Mutating a minibinder against lactoylglutathione lyase

The target, a bacterial lactoylglutathione lyase or possibly one domain of it: MEVTGLDHINITAPLALLENVRDFYLHVLALRQGPRPSGFRRQGFWLYAGEAPILHLTASETAGSDSPTTGYLDHVALRCRGLPETLRRLAEHCLSHSVEVVPGLGQTQIFLRDPSGLGVELNFVGEFPQAAERSV

The starting binder: QYTETYTYKGTIKDAKKGEKFFKKLADNNPDDKQVQKGFKEYKKEWKKAKKASGSPDAPFTFEFTIIRN

Computed backbone of the complex, before any changes:
């Protein structure tokens, strides 16, 4: 038996909220909406990073009267490229976020929340805010 | 209204990388008093940490938050 990776995350929410979640991942985080198999009982969307449908969105039958909790699950982390463009997008969309420059880890991390309240971490391995000069 | 928080976590020695980041942020926001204050405080706290520490490998952490309207 071997786990070879994280296949996907699913978010279940009332349709109106779910559409806001979809639009966040499409327009802020630049995921792509793509094919979703037929035969599901509930409405939904599959969002892709490259060829992988890493995020499944499922419409709940409940009109959101009881908001679900994630328990101790605090956030999910996405591997990213394009730190300067990402910072620009977050500002353009007026989104609260935290930027952590962590040289000991060799990365910059951005923390924010999606419209469902799920914590999202963006990891930019080997990317730091642009340096104006070389060390030569 | 929304918030932006900017954090450096590392050593006193490596805080030059944090300074480059905060300087770029300040240069891109010349009329933003919160950003300018944050950069000034970063330099002040880094200088203080260098004077107080016996080692360039000692930890140094700094953050500041700005409020956008």
């Amino acid at each position: 038996m071997e786990v070879t990776g994280l296949d996907h995350i699913n978010i279940t929410a009332p349709l109106a909220l779910l559409e806001n979640v979809r639009d966040f991942y499409l327009h802020v985080l630049a995921l792509r909406q793509g094919p979703r198999p037929s035969g599901f009982r509930r409405q939904g969307f599959w969002l892709y990073a490259g060829e992988a449908p890493i995020l499944h969105l499922t419409a709940s039958e409940t009109a959101g009267s009881d908001s679900p909790t994630t328990g101790y699950l605090d956030h999910v982390a996405l591997r990213c490229r394009g730190l300067p463009e990402t910072l620009r997008r977050l500002a353009e969309h007026c989104l609260s976020h935290s930027v952590e420059v962590v040289p000991g880890l060799g990365q910059t991390q951005i923390f924010l929340r999606d419209p469902s309240g799920l914590g999202v971490e963006l990891n930019f391995v080997g990317e730091f805010p642009q340096a104006a000069e070389r060390s030569v | 209204q929304y918030t932006e928080t900017y954090t450096y976590k590392g050593t006193i020695k490596d805080a030059k990388k944090g300074e480059k980041f905060f300087k770029k942020l300040a240069d891109n926001n010349p009329d933003d008093k919160q950003v300018q204050k944050g950069f000034k405080e970063y330099k002040k706290e880094w200088k203080k940490a260098k004077k107080a520490s016996g080692s360039p490998d000692a930890p140094f952490t700094f953050e500041f938050t700005i409020i956008r309207n």

The site centres on a target strand, His97 to Val102, flanked by Cys94, Leu95 and Ser96 at one end and Pro103 at the other, with Pro129 nearby. The binder's first strand pairs with it through backbone hydrogen bonds, while the binder's first helix rests on Val101, Pro103 and Pro129. Residues numbered above 90 are the target's; the rest are the binder's.

Every structure and binding outcome here is computed, not measured. Each candidate is made from, and compared with, the parent sequence, meaning the best design so far.

1. Q: Is the tyrosine 2 to asparagine variant predicted to bind worse than the parent sequence? A: Yes, worse. Tyr2, near the start of the binder's first strand, lies against the target's Cys94, Leu95 and Ser96. The smaller, more polar asparagine loses Leu95, which suggests that the ring supplies useful nonpolar cover.

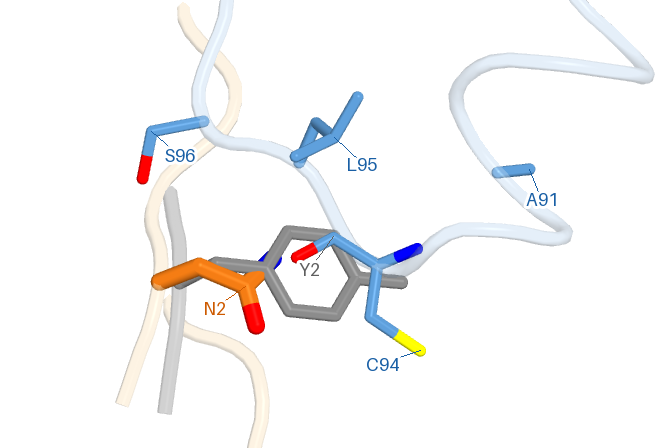
Tyrosine 2 to asparagine, with the old side chain gray, the new one orange and target Ala91, Cys94, Leu95 and Ser96 blue. Here and below, any dashes link polar atoms that lie close in one sampled model; the discussion ignores those that don't recur across predictions.

2. Q: Briefly: tyrosine 2 to serine with aspartate 14 to glutamate, and predicted binding? A: The pair impairs it. Ser2 reaches only Ser96. In the first helix, Glu14 touches Pro103 as Asp14 does, and Tyr8 gains a contact with Val101. Lost packing at position 2 is a plausible cause, though the mutations are not separated.

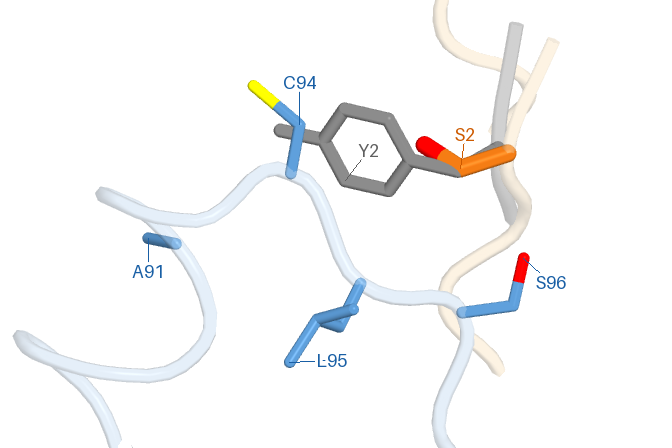
Tyrosine 2 to serine, beside target Ala91, Cys94, Leu95 and Ser96.

3. Q: Does glutamate 4 to phenylalanine, with phenylalanine 21 to methionine, strengthen predicted binding? A: No, it gets far weaker, with no reliable placement on the target. In the parent sequence, the strand's Glu4 meets His97 and the helix's Phe21 covers Val101 and Pro129. Losing a polar neighbour for the histidine could matter, as could trading a rigid ring for a flexible chain.

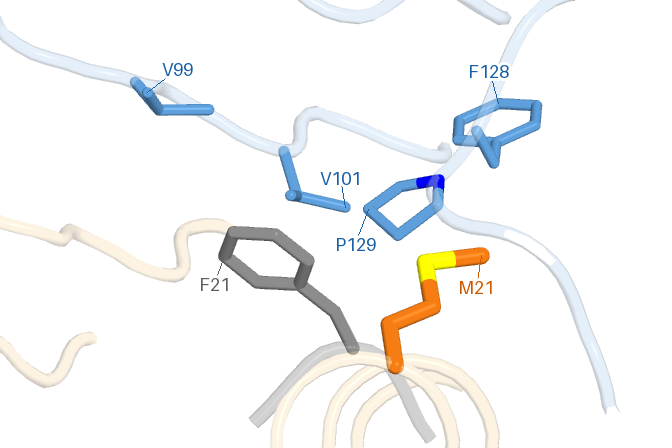
Phenylalanine 21 to methionine, laid onto the parent sequence's pose, with target Val99, Val101, Phe128 and Pro129.

4. Q: Is the proline 56 to aspartate variant expected to bind worse than the parent sequence? A: No, they're comparable. Neither residue keeps contact with the target from this binder loop, so the added charge probably faces solvent.

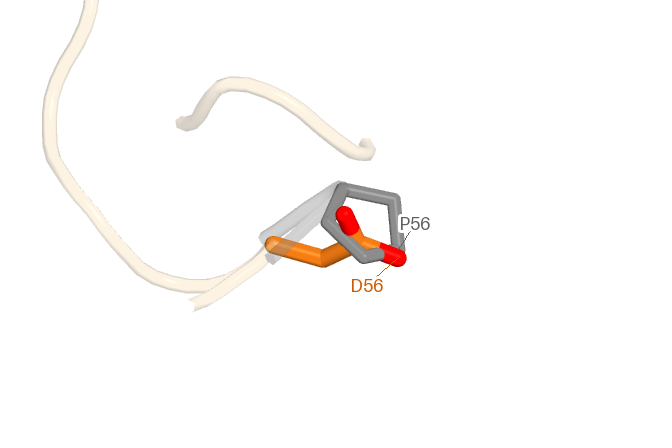
Proline 56 to aspartate, with no target residue close enough to draw.

5. Q: Briefly: tyrosine 6 to asparagine, and modelled binding? A: No real effect. Tyr6, midway along the pairing strand, rests on the target's Val99, which asparagine only grazes. That side-chain contact seems to contribute little.

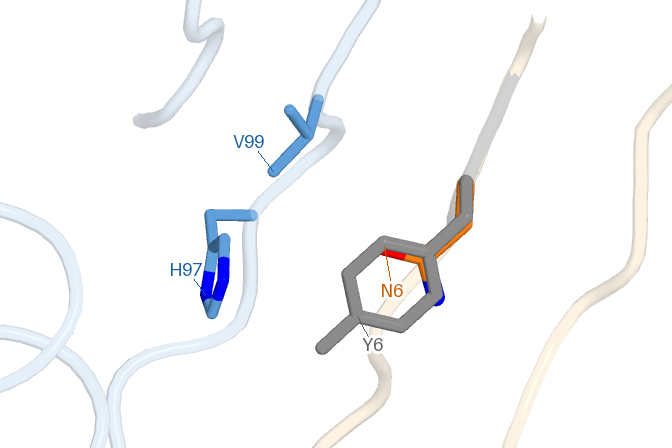
Tyrosine 6 to asparagine, beside target His97 and Val99.

6. Q: Does glutamate 4 to aspartate strengthen predicted binding? A: No, it gets far weaker, and the binder has no dependable pose. Aspartate keeps the charge but is one carbon shorter and less suited to strands. It may fail to lie against His97 as glutamate does, or may unsettle the pairing strand.

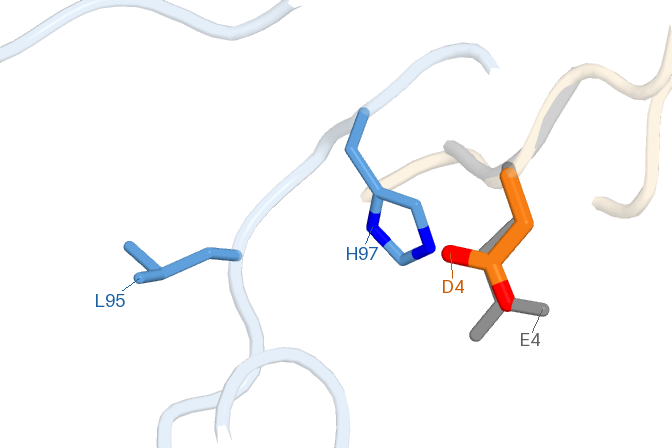
Glutamate 4 to aspartate, beside target Leu95 and His97.

7. Q: Is the variant with tyrosine 8 to proline and lysine 9 to tyrosine predicted to bind worse than the parent sequence? A: Yes, far worse, and its position is uncertain. Tyr8 normally touches Pro103, while Lys9 forms a salt bridge with Glu100 and a backbone hydrogen bond with Val101. Proline can distort a strand and tyrosine lacks the positive charge, so either could be responsible.

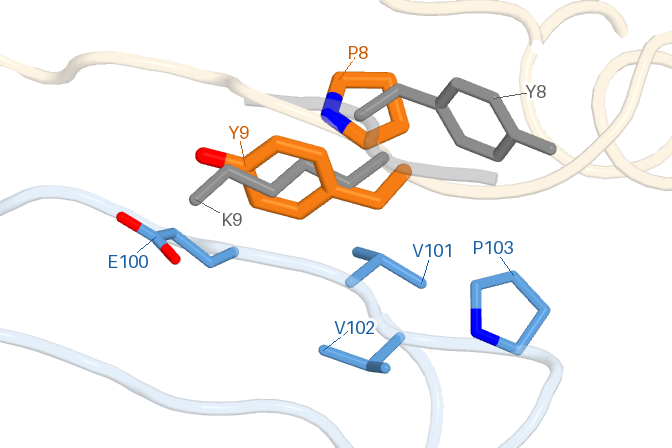
Lysine 9 to tyrosine and tyrosine 8 to proline, beside target Glu100, Val101, Val102 and Pro103.

8. Q: Briefly: glutamate 4 to glutamine with phenylalanine 21 to tyrosine, and expected binding? A: Little effect. Gln4 still meets His97. Tyr21 keeps Val101 and exchanges Pro129 for Phe128, and Thr3 gains a hydrogen bond to Ser96. Since glutamine matches glutamate's length, reach may matter more than charge at position 4, although the two mutations could offset each other.

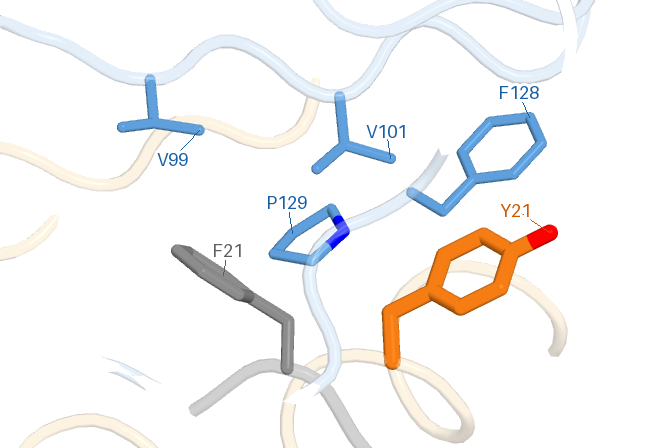
Phenylalanine 21 to tyrosine, beside target Val99, Val101, Phe128 and Pro129.

9. Q: Does lysine 20 to glutamate, with proline 56 to glutamate, strengthen modelled binding? A: No, it stays about the same. Neither the helix position nor the loop position holds a lasting target contact before or after, which may be why the extra negative charge goes unnoticed.

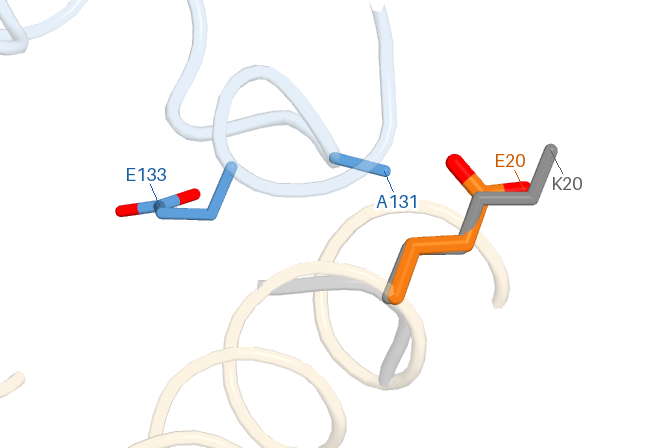
Lysine 20 to glutamate, with target Ala131 and Glu133.

10. Q: Is the variant with alanine 15 to proline and tryptophan 46 to tyrosine predicted to bind worse than the parent sequence? A: Yes, far worse, with no trustworthy complex. Neither original residue steadily touches the target, so the harm is probably indirect. Proline may disrupt the first helix, which faces the target, though a contribution from Tyr46 in the second helix cannot be excluded.

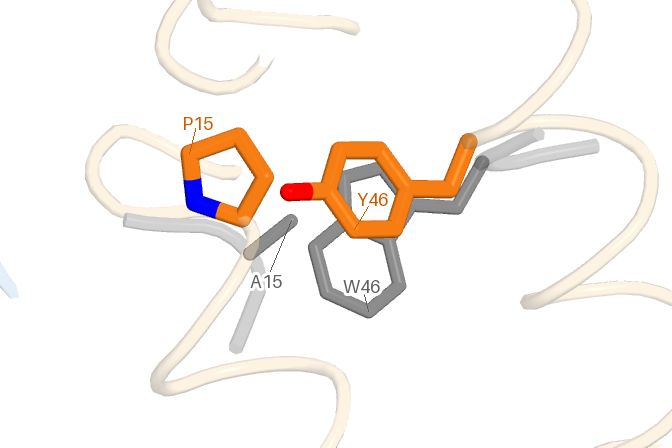
Alanine 15 to proline and tryptophan 46 to tyrosine, laid onto the parent sequence's pose, with no target residue near enough to draw.

11. Q: Briefly: glutamate 4 to aspartate, tyrosine 6 to tryptophan and tyrosine 8 to aspartate, and predicted binding? A: They impair it severely, leaving the pose unresolved. The original strand residues touch His97, Val99 and Pro103 respectively. Asp4 alone gives a similar result in candidate 6, so this says little about the other two.

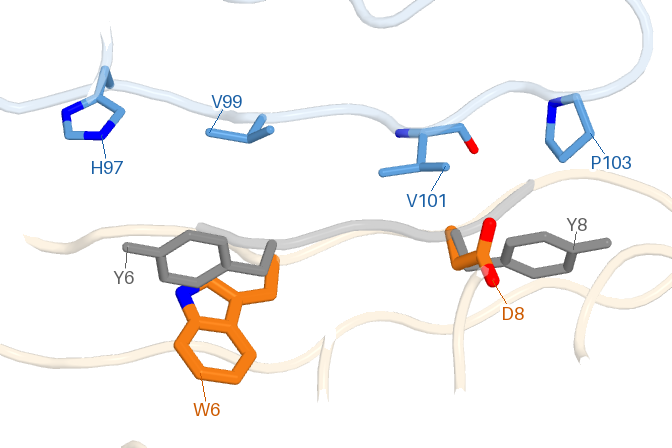
Tyrosine 6 to tryptophan and tyrosine 8 to aspartate, laid onto the parent sequence's pose, with target His97, Val99, Val101 and Pro103.

12. Q: Does tyrosine 2 to proline strengthen expected binding? A: No, it gets weaker. Proline keeps Cys94 but loses Leu95 and Ser96. All three smaller replacements give up Leu95, supporting the idea that this patch needs a large side chain.

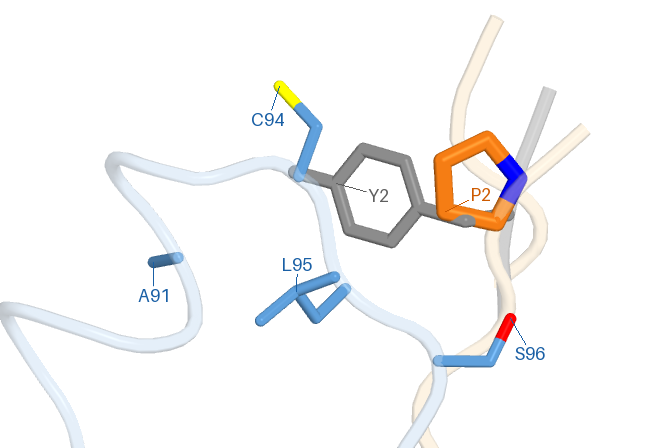
Tyrosine 2 to proline, beside target Ala91, Cys94, Leu95 and Ser96.

13. Q: Is the lysine 17 to isoleucine variant predicted to bind worse than the parent sequence? A: No, it's far better. From the first helix, Lys17 touches Pro103. Ile17 touches both Pro103 and Phe128, and Tyr8 gains Val101. A branched hydrocarbon probably suits this nonpolar patch better than a flexible, charged chain. This candidate becomes the parent sequence.

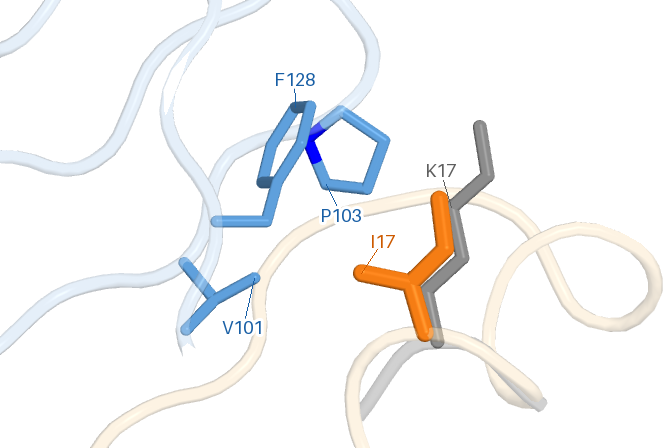
Lysine 17 to isoleucine, beside target Val101, Pro103 and Phe128.

14. Q: Briefly: tyrosine 6 to isoleucine, tyrosine 8 to phenylalanine and lysine 9 to phenylalanine, and modelled binding? A: They impair it greatly. Ile6 only brushes Val99, while Phe8 retains Val101 and Pro103. Phe9 keeps the backbone bond to Val101 and lies against Glu100, but cannot form the salt bridge. Thr7 also loses Glu100, and Glu4 gains a hydrogen bond to His97. The missing charge pair is a reasonable suspect, but is not tested alone.

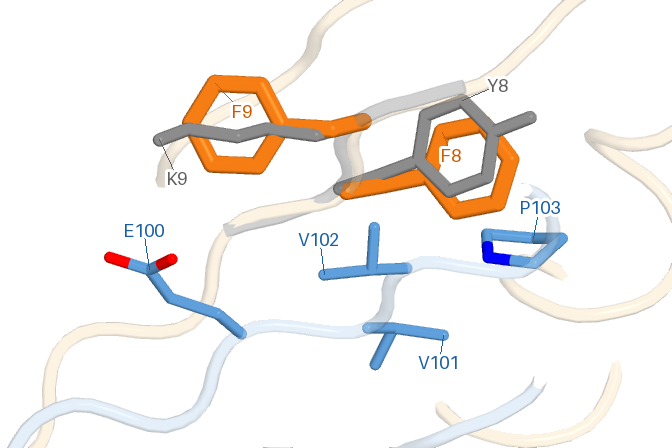
Lysine 9 to phenylalanine and tyrosine 8 to phenylalanine, beside target Glu100, Val101, Val102 and Pro103.

15. Q: Does threonine 7 to isoleucine, with asparagine 28 to aspartate, strengthen predicted binding? A: Yes, it does. Like threonine, Ile7 makes backbone hydrogen bonds with Val99 and Val101 and lies against Glu100. Position 28, in the first helix, stays clear of the target. The unchanged contacts do not explain the gain; isoleucine's liking for strands may help, but neither mutation can take the credit. Both enter the parent sequence.

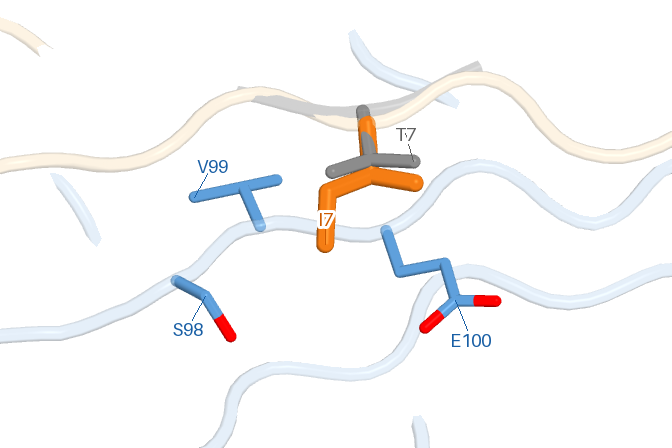
Threonine 7 to isoleucine, beside target Ser98, Val99 and Glu100.

16. Q: Is the tyrosine 6 to lysine variant expected to bind worse than the parent sequence? A: No, they're comparable. Lysine only skims His97 and Val99. As with asparagine, giving up the ring's contact with Val99 seems to cost little. Tyr6 stays.

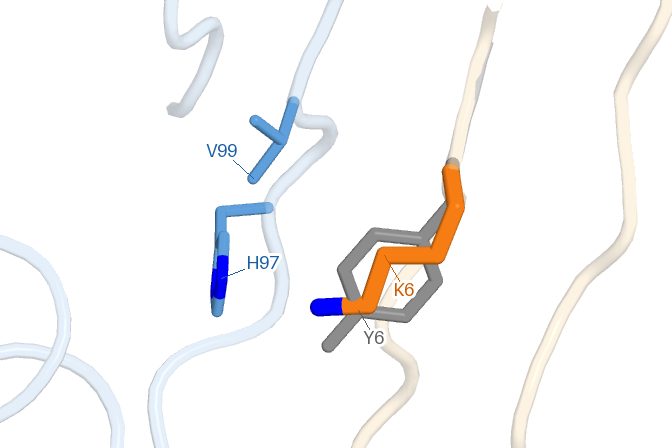
Tyrosine 6 to lysine, beside target His97 and Val99.

17. Q: Briefly: lysine 20 to glutamate, tryptophan 46 to leucine and isoleucine 66 to valine, and predicted binding? A: They improve it. Glu20 now reaches the target's Gln130, while Lys24 loses a contact with Ala131. Positions 46 and 66, in the second helix and second strand, remain off the interface and might adjust the binder's own packing. Glu20 brings no gain in candidate 9, in a different background, so the cause remains open. All three are carried forward.

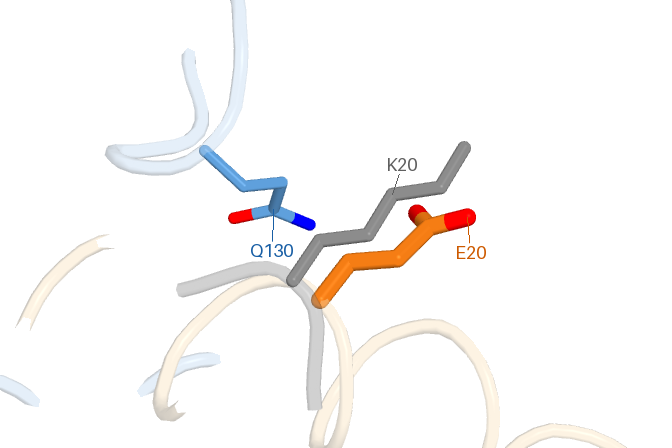
Lysine 20 to glutamate, beside target Gln130.

18. Q: Does isoleucine 7 to proline, with glycine 10 to serine and phenylalanine 21 to leucine, strengthen modelled binding? A: No, it gets far weaker, and no convincing pose emerges. Proline lacks the amide hydrogen that Ile7 uses in pairing with Val99 and Val101. Serine may restrict the loop where Gly10 grazes Pro103, and leucine offers less surface than Phe21 to Val99, Val101 and Pro129. Any of these could contribute.

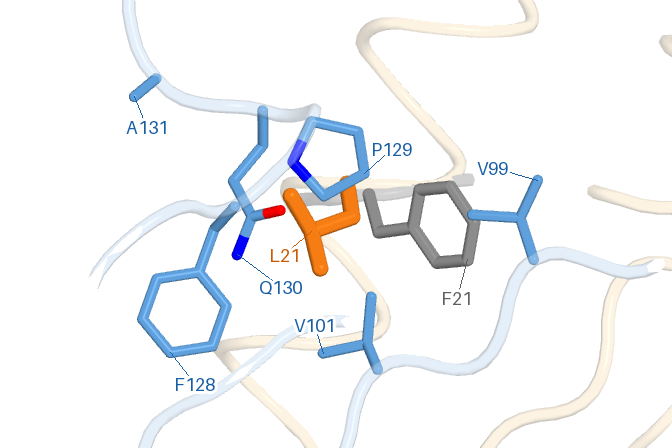
Phenylalanine 21 to leucine, laid onto the parent sequence's pose, with target Val99, Val101, Phe128, Pro129, Gln130 and Ala131.

The best design overall is candidate 17, which carries Ile7, Ile17, Glu20, Asp28, Leu46 and Val66. It is predicted to bind far better than the start, with a confidently modelled interface.

Its sequence: QYTETYIYKGTIKDAKIGEEFFKKLADDNPDDKQVQKGFKEYKKELKKAKKASGSPDAPFTFEFTVIRN

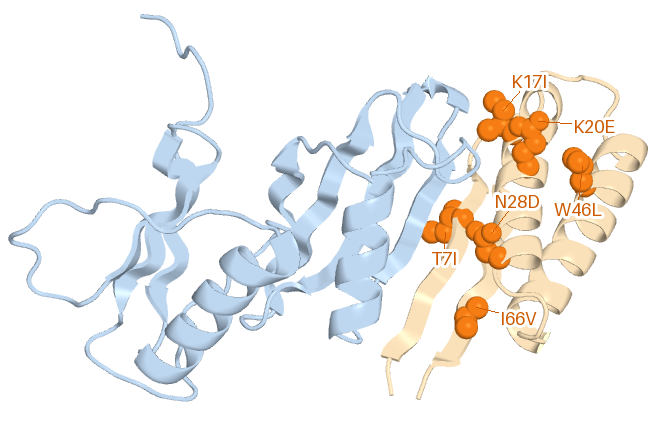
The final complex, with the target pale blue, the binder pale orange and side chains that differ from the start as orange spheres.

For this target, the predictions favor an unbroken binder strand whose backbone at positions 3, 5, 7 and 9 pairs with the target's His97, Val99 and Val101. Along it, they favor a large ring at position 2 over Cys94 to Ser96, a side chain of glutamate's or glutamine's length at 4 beside His97, and, less certainly, isoleucine at 7, an aromatic at 8 and lysine at 9 beside Glu100. Position 6 accepts asparagine or lysine, and loop position 56 accepts acidic residues.

On the helix, the clearest predicted gain comes from nonpolar isoleucine at 17 against Pro103, although its Phe128 contact does not persist in the final model. An aromatic at 21 covers the patch around Val101, and Glu20 and Lys24 meet Gln130. The predictions argue against small residues at 2 and aspartate at 4. On the evidence of combined mutations only, they also discourage removing the charge at 9 or the ring at 21, and putting proline within the pairing strand or first helix.